Substitutions in a nanobody against a DnaD domain protein

An isoleucine on one helix of the target, a DnaD domain protein from Halalkalibacter, lies where the starting nanobody's CDR2 and CDR3 loops meet. Everything said here about structures and binding comes from computed predictions, not measurements.

Target: MDLQQNQRKDSVTGLSEEEKVINYYETITLEKLLKERYEGSKLVKEDLEMIQELQSNFKLPDPVIKVLIDFVFITQDFQLPKFRIDQIASDWSRKKVSTVKQAMEFAKSELDYSRR

Starting nanobody: QVQLVESGGGLVQAGGSLRLSCAASGYDVIFNPMGWFRQAPGKEREGVAAMIIRFGATLYADSVKGRFTISRDKGKNTVYLQMDSLKPEDTATYYCAALLRSNLRSDPLHWGQGTQVTVSS

Predicted complex (target, then binder):
């Protein structure tokens, strides 16, 4: 409870770092997110098909899907392997992850566990 | 325009400690990985540590794990490298880097002028 109250706000924008991240994923389109991650490169057909399957097969909100994609991209050396996407999407669907905040918390927890 | 300014380098005896600082401007550290690279004379540049702030993720080269710690001031565009238990092998020019990718093998998108770290026996 008290941990949430200790977040600092950016005095320039009035948003905490957490709020800036939430707003980013809530407002960015999937197309713009992909362009930023694939800067100077083209998405391949297999990546686009896998993302469409993710949107169709796992009842996850669009902002949560954006967090999932970004997390896998970062942790899988800038690749989007289907097995890892499916693993995380299944897990987050089972846990009913429905907000960016929840998705970020689960992503951070996954990293801490795997670094052990 | 992105600017990265390193500081904190110097001469230290083996077993000692140094703390490097990187002030970033024109760059939002929350959404872009930040890291440290180093290059010793006659050797290739190598990645040392990286940080992805929004996920709280850190990555270290095997040669520095347990001795070096990357960190930041929350709410500021300043990243640090705490270097403990320094060895002569750590002697190099250390560069702060803005990364496109959160790995230590990719070339950095931007990097600074570097700061010298010399570890004597």
């Amino acid at each position: 409870m008290d941990l949430q109250q200790n977040q600092r706000k950016d005095s320039v924008t009035g948003l905490s770092e957490e709020e800036k991240v939430i707003n980013y994923y809530e407002t960015i389109t999937l197309e713009k997110l992909l362009k930023e991650r694939y800067e100077g490169s083209k998405l391949v057909k297999e990546d686009l098909e896998m993302i469409q399957e993710l949107q169709s097969n796992f009842k996850l909100p669009d902002p949560v899907i954006k967090v999932l994609i970004d997390f896998v991209f970062i942790t899988q050396d800038f690749q989007l392997p289907k097995f890892r996407i499916d693993q995380i999407a299944s897990d987050w669907s089972r846990k009913k992850v429905s907000t960016v905040k929840q998705a970020m918390e689960f992503a951070k927890s996954e990293l801490d566990y795997s670094r052990r | 325009q992105v600017q990265l300014v390193e500081s904190g380098g110097g001469l230290v005896q083996a077993g000692g400690s140094l703390r490097l600082s990187c002030a970033a401007s024109g760059y939002d550290v929350i959404f872009n990985p930040m890291g440290w690279f180093r290059q010793a004379p006659g050797k290739e540049r190598e990645g040392v540590a990286a940080m992805i702030i929004r996920f709280g993720a850190t990555l270290y080269a095997d040669s520095v794990k347990g001795r070096f710690t990357i960190s930041r001031d929350k709410g500021k565009n300043t990243v640090y490298l705490q270097m403990d238990s320094l060895k002569p092998e750590d002697t190099a020019t250390y560069y702060c880097a803005a990364l496109l990718r959160s790995n230590l093998r990719s070339d950095p998108l931007h990097w600074g002028q570097g700061t010298q770290v010399t570890v004597s026996s």

Numbering is sequential along each chain, not by an antibody scheme. Each variant is made from, and compared with, the best design so far, and every substitution is in the nanobody.

Variant 1. Problem: What follows from changing isoleucine 52 to leucine, isoleucine 53 to proline and glycine 56 to threonine, all in CDR2? Solution: The variant ranks far worse, with no reliable placement. Ile52 had rested against target Ile74, while the other two hardly engaged the target. Proline may distort the loop, but no substitution is tested alone.

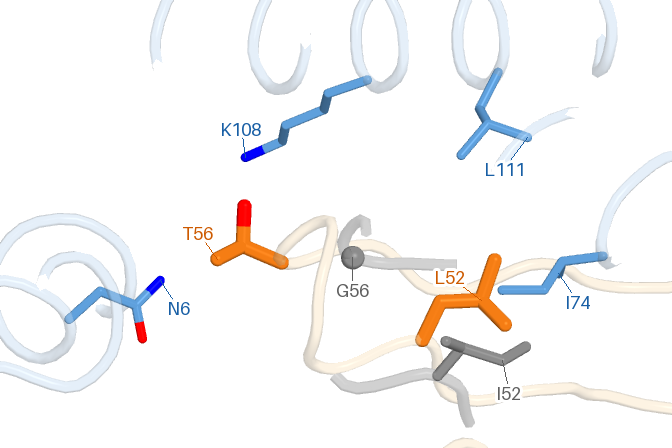
Isoleucine 52 to leucine and glycine 56 to threonine near target Ile74 and Leu111, with old side chains gray, new ones orange and target residues blue. Throughout, dashed lines are the polar contacts of just the one model drawn; the text follows the consensus of the predictions, so the two can differ.

Variant 2. Problem: How does the design fare with phenylalanine 55 to aspartate (CDR2), plus serine 102 to glycine and arginine 105 to methionine (CDR3)? Solution: It is far inferior by the score, and its position is uncertain. Phe55 had nestled among target Asp70, Phe71, Ile74, Met104 and Ala107, a mostly greasy pocket that probably disfavors a charge. Ser102 had hydrogen-bonded to target Ile74's backbone, and Arg105 had paired with target Asp77.

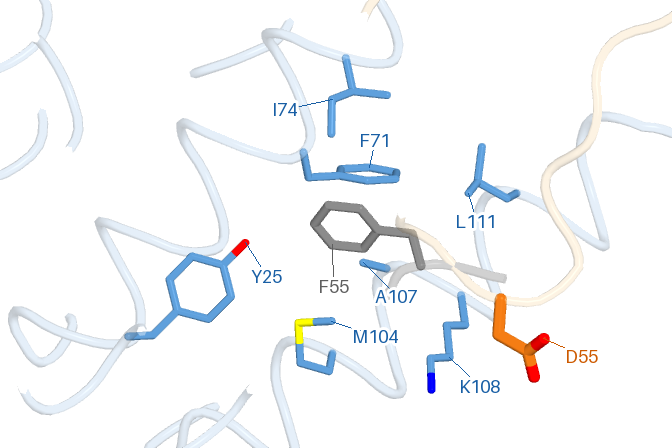
Phenylalanine 55 to aspartate, laid onto the earlier pose, near target Phe71, Ile74 and Met104.

Variant 3. Problem: What comes of isoleucine 30 to leucine and phenylalanine 31 to leucine (CDR1), with arginine 54 to valine (CDR2)? Solution: The model finds binding far less likely and settles on no arrangement. The CDR1 pair had covered target Glu17, Lys20, Val21 and Tyr24. Valine cannot reproduce Arg54's salt bridge to target Asp70 or its hydrogen bond to target Tyr25, which may be the larger loss.

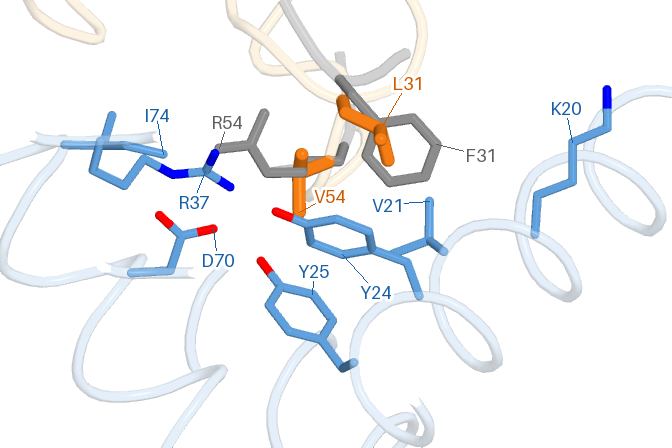
Arginine 54 to valine and phenylalanine 31 to leucine near target Tyr24, Tyr25 and Asp70.

Variant 4. Problem: What does alanine 57 to isoleucine, in CDR2, do alone? Solution: It ranks better and is carried forward. Alanine only grazed target Leu111 and Arg115. Isoleucine packs against that leucine, presumably burying more nonpolar surface.

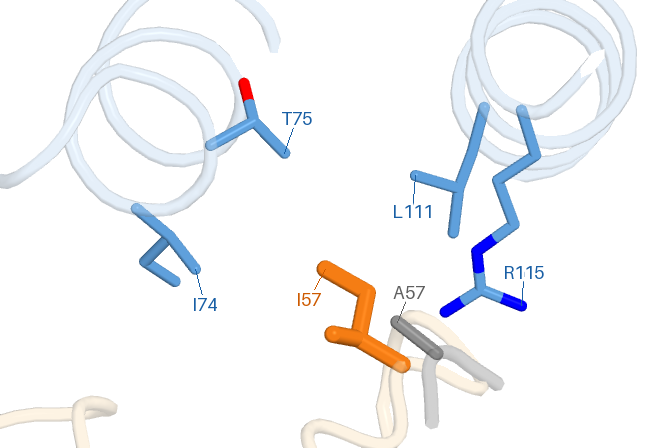
Alanine 57 to isoleucine near target Leu111 and Arg115.

Variant 5. Problem: Where do phenylalanine 31 to valine (CDR1), phenylalanine 55 to histidine (CDR2) and arginine 101 to lysine (CDR3) leave the design? Solution: It ranks far worse, and the nanobody shifts. Val31 keeps only target Tyr24, while Lys101 still meets target Phe78. His55 hydrogen-bonds to target Tyr25 and Asp70, apparently a poor exchange for filling the greasy pocket.

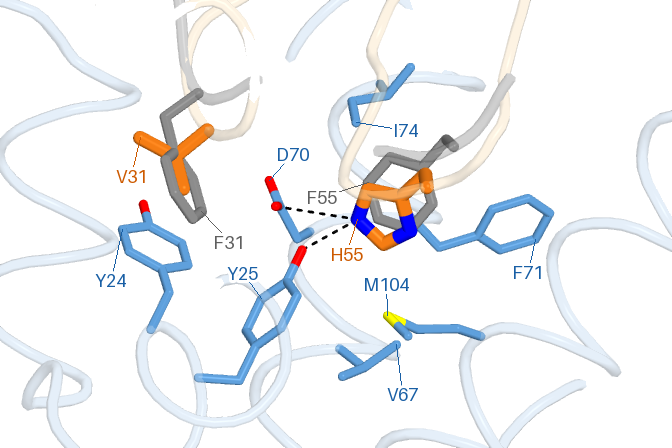
Phenylalanine 55 to histidine and phenylalanine 31 to valine near target Tyr24, Tyr25 and Asp70.

Variant 6. Problem: What about isoleucine 30 to glutamate (CDR1), arginine 54 to aspartate (CDR2) and asparagine 103 to arginine (CDR3)? Solution: The result is far inferior by the score, with no dependable pose. Ile30 had touched target Glu17 and Arg54 had paired with target Asp70, so both new acids could be repelled. Asn103 had lain against target Phe78.

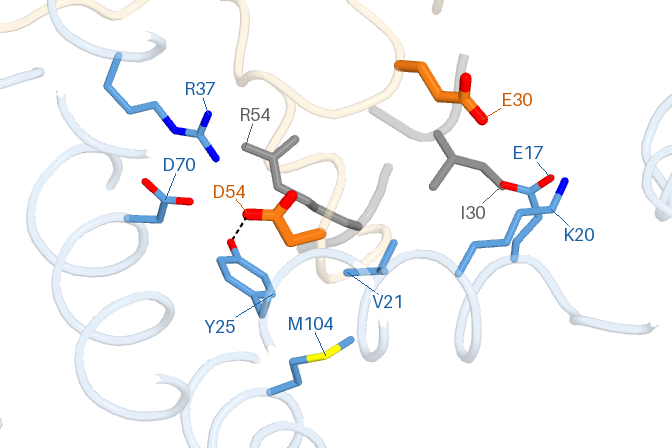
Arginine 54 to aspartate and isoleucine 30 to glutamate near target Glu17 and Asp70.

Variant 7. Problem: What does arginine 54 to valine, in CDR2, do by itself? Solution: Binding becomes far less likely, by the model. Valine touches target Val21, but the links to target Tyr25, Asp70 and Met104 vanish and the nanobody moves. Arginine's reach and polar tip evidently outweigh any repulsion from nearby target Arg37.

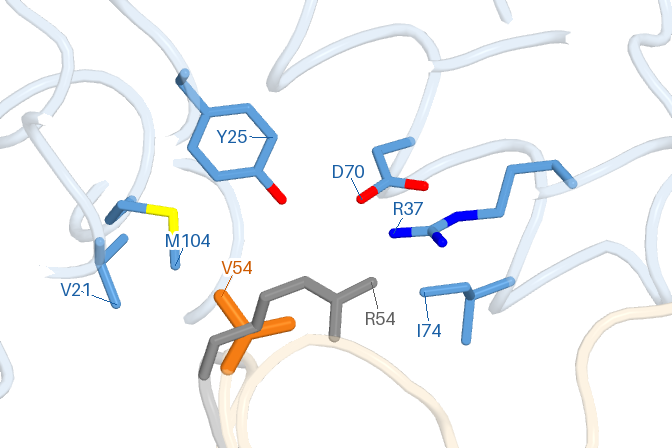
Arginine 54 to valine near target Val21, Tyr25 and Asp70.

Variant 8. Problem: How do aspartate 28 to asparagine and valine 29 to tyrosine (CDR1), with serine 102 to asparagine (CDR3), compare? Solution: The ranking is about the same, and they are not kept. Position 28 stays unengaged, while Tyr29 newly hydrogen-bonds to target Glu17. Asn102 bonds to target Tyr38, where serine by now only brushed target Ile74 and Phe78. Arg54 leaves target Met104, perhaps offsetting these gains.

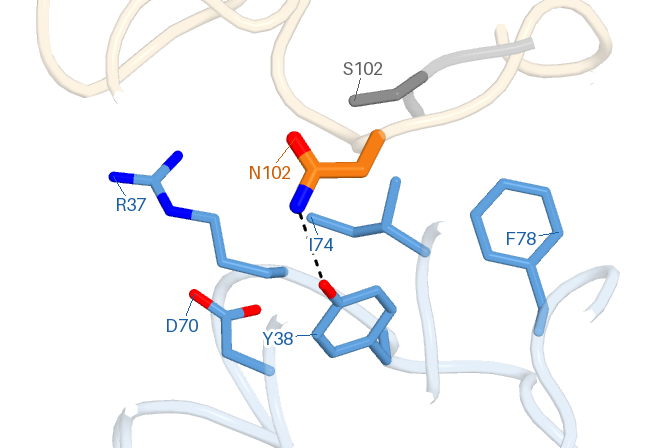
Serine 102 to asparagine near target Tyr38 and Ile74.

Variant 9. Problem: What results from isoleucine 30 to arginine (CDR1), isoleucine 52 to lysine (CDR2) and leucine 100 to asparagine (CDR3)? Solution: This variant ranks far worse and cannot be placed with confidence. The old side chains had rested on target Glu17, Ile74 and Glu39, respectively. Long cations may fit poorly here, but the cause is unresolved.

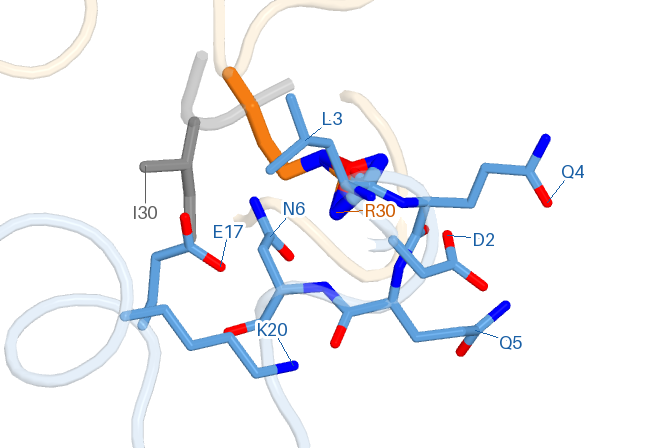
Isoleucine 30 to arginine near target Glu17 and Lys20.

Variant 10. Problem: What happens with isoleucine 30 to leucine and phenylalanine 31 to leucine (CDR1), plus leucine 100 to proline (CDR3)? Solution: The variant is superior by the score and becomes the best design so far. Leu30 extends beyond target Glu17 to Lys20 and Val21. Leu31 keeps target Val21 and Tyr24 but releases Lys20, and Pro100 gives up target Glu39. The leucines may fit this helix better, though credit is shared. Their presence in variant 3 suggests that losing Arg54 caused that drop.

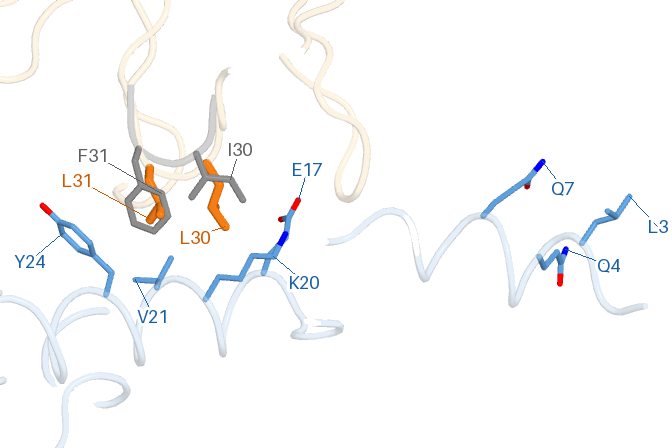
Phenylalanine 31 to leucine and isoleucine 30 to leucine near target Lys20, Val21 and Tyr24.

Variant 11. Problem: How does arginine 54 to valine fare in this new setting? Solution: It ranks far worse. Contact with target Val21 again replaces the interactions with target Tyr25, Asp70 and Met104, so the revised loops do not appear to compensate.

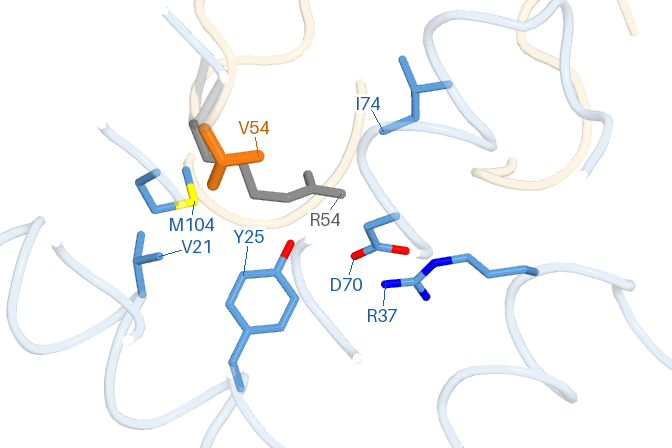
Arginine 54 to valine near target Tyr25, Asp70 and Met104.

Variant 12. Problem: What is the effect of leucine 30 to methionine (CDR1), phenylalanine 55 to isoleucine (CDR2) and serine 106 to lysine (CDR3)? Solution: By the model, the variant is far less likely to bind, and no trustworthy pose emerges. Leu30 had covered target Val21 and its neighbors, whereas Ser106 had no stable partner. Branched isoleucine may fill the pocket beside target Phe71 less well than a flat ring.

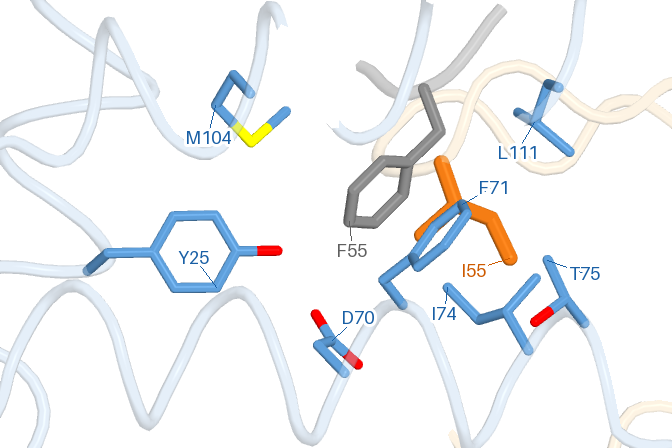
Phenylalanine 55 to isoleucine, laid onto the earlier pose, near target Phe71 and Met104.

Variant 13. Problem: What follows from isoleucine 52 to aspartate and glycine 56 to aspartate (CDR2), with serine 102 to valine (CDR3)? Solution: The design ranks better, and all three are kept. Asp52 still touches target Ile74. Asp56 trades a backbone bond to target Arg115 for packing on target Lys108, whose charge may suit it. Position 102 leaves target Arg37 to pack on Ile74 and form a backbone-to-backbone hydrogen bond with it. Nanobody Leu31 and Asn32 now bond to that arginine. The individual contributions cannot be separated.

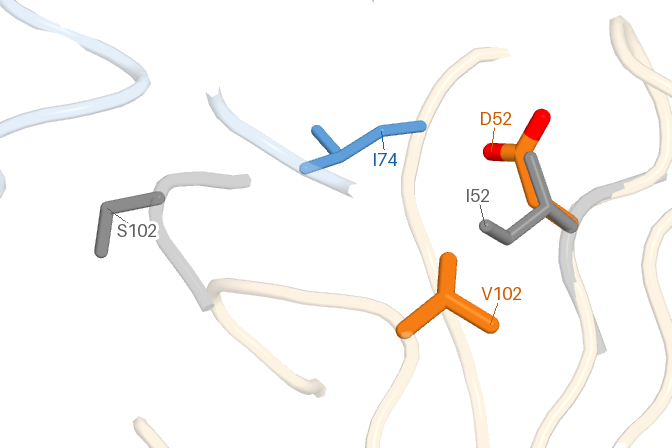
Serine 102 to valine and isoleucine 52 to aspartate beside target Ile74, with the old binder laid onto the new pose.

Variant 14. Problem: What do proline 33 to isoleucine (CDR1), aspartate 52 to glycine and aspartate 56 to glycine (CDR2) bring? Solution: The outcome is inferior by the score. Ile33 touches target Ile74 as proline did, but the glycines let go of target Ile74 and Lys108. CDR1 also loses its bonds to target Arg37, and a new salt bridge from Asp28 to target Lys20 seemingly fails to compensate.

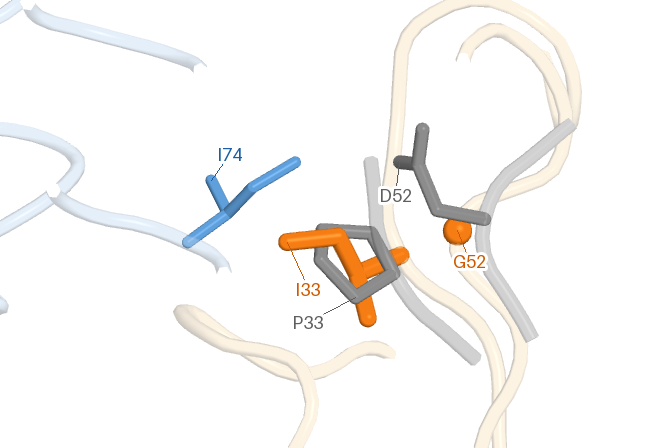
Proline 33 to isoleucine and aspartate 52 to glycine beside target Ile74.

Variant 15. Problem: What does phenylalanine 55 to lysine, in CDR2, do alone? Solution: It ranks far worse. Lysine bonds to target Asp70's backbone and still touches Phe71, but abandons target Val67, Ile74, Met104 and Ala107. The nanobody shifts, pulling Pro33 and Asp52 off target Ile74. The ring thus appears to anchor the pose.

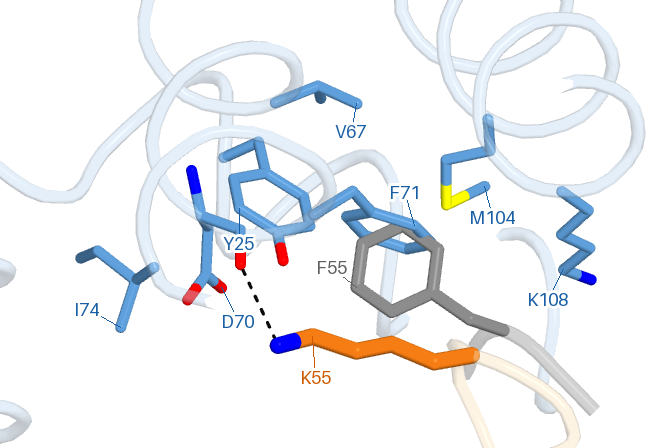
Phenylalanine 55 to lysine near target Asp70, Phe71 and Met104.

Variant 16. Problem: How do aspartate 56 to threonine and leucine 59 to methionine (CDR2), with arginine 101 to tyrosine (CDR3), turn out? Solution: The model rates binding less likely. Thr56 scarcely reaches target Lys108, and position 59 remains unengaged. Tyrosine keeps most of Arg101's packing but loses its hydrogen bonds to the backbone of target Phe73, Gln76 and Phe78, probably because one hydroxyl cannot replace arginine's several donors.

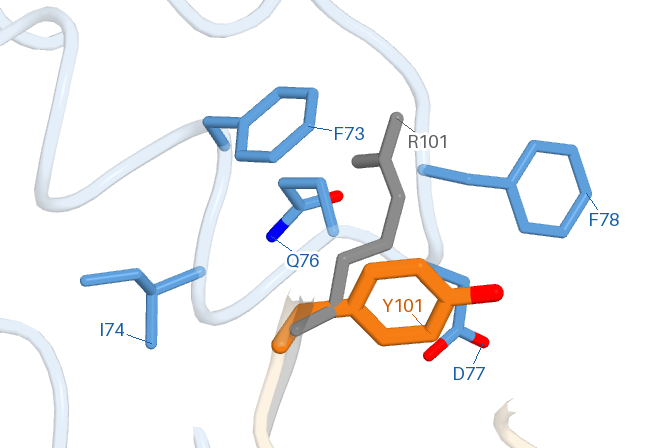
Arginine 101 to tyrosine near target Phe73, Gln76 and Phe78.

Variant 17. Problem: What comes of phenylalanine 55 to leucine (CDR2), with asparagine 103 to histidine and arginine 105 to methionine (CDR3)? Solution: The variant ranks worse. Leucine only skims the pocket the ring filled. Target Asp77 loses its hydrogen bond from Asn103 and salt bridge from Arg105, though Met105's backbone bonds to it. Either weakened patch could be responsible.

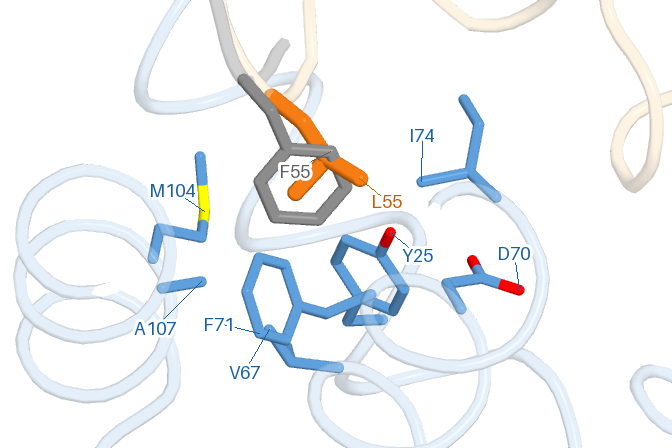
Phenylalanine 55 to leucine near target Asp70, Phe71 and Ile74.

The best design overall is variant 13, combining the substitutions of variants 4, 10 and 13. It ranks far better than the start, and its interface is predicted with confidence.

Final nanobody: QVQLVESGGGLVQAGGSLRLSCAASGYDVLLNPMGWFRQAPGKEREGVAAMDIRFDITLYADSVKGRFTISRDKGKNTVYLQMDSLKPEDTATYYCAALPRVNLRSDPLHWGQGTQVTVSS

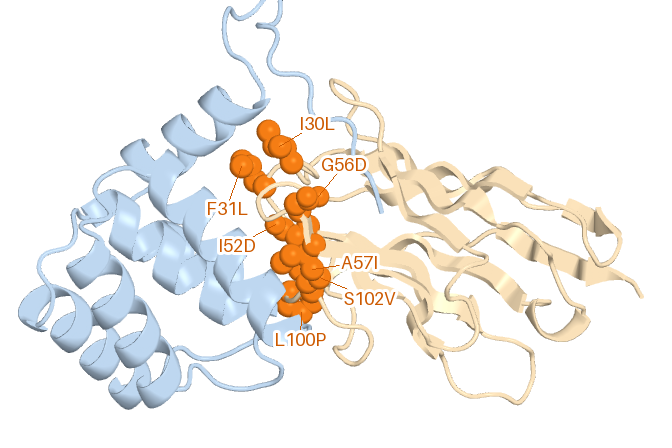
The final complex, with the target pale blue, the binder pale orange and side chains that differ from the start as orange spheres.

The predictions favor a CDR2 built around Arg54, reaching target Tyr25 and Asp70, and Phe55, filling the pocket of target Val67, Phe71, Ile74, Met104 and Ala107. Isoleucine at 57 adds packing on target Leu111. With support only from combined substitutions, they also favor leucines at 30 and 31 against target Val21, Asp52 and Val102 around target Ile74, and Asp56 beside target Lys108. In CDR3, they favor hydrogen-bond donors: Arg101 for the target backbone around Gln76, and Asn103 and Arg105 for target Asp77. Above all, they advise against shortening Arg54 or replacing the Phe55 ring with a charged, polar or aliphatic side chain.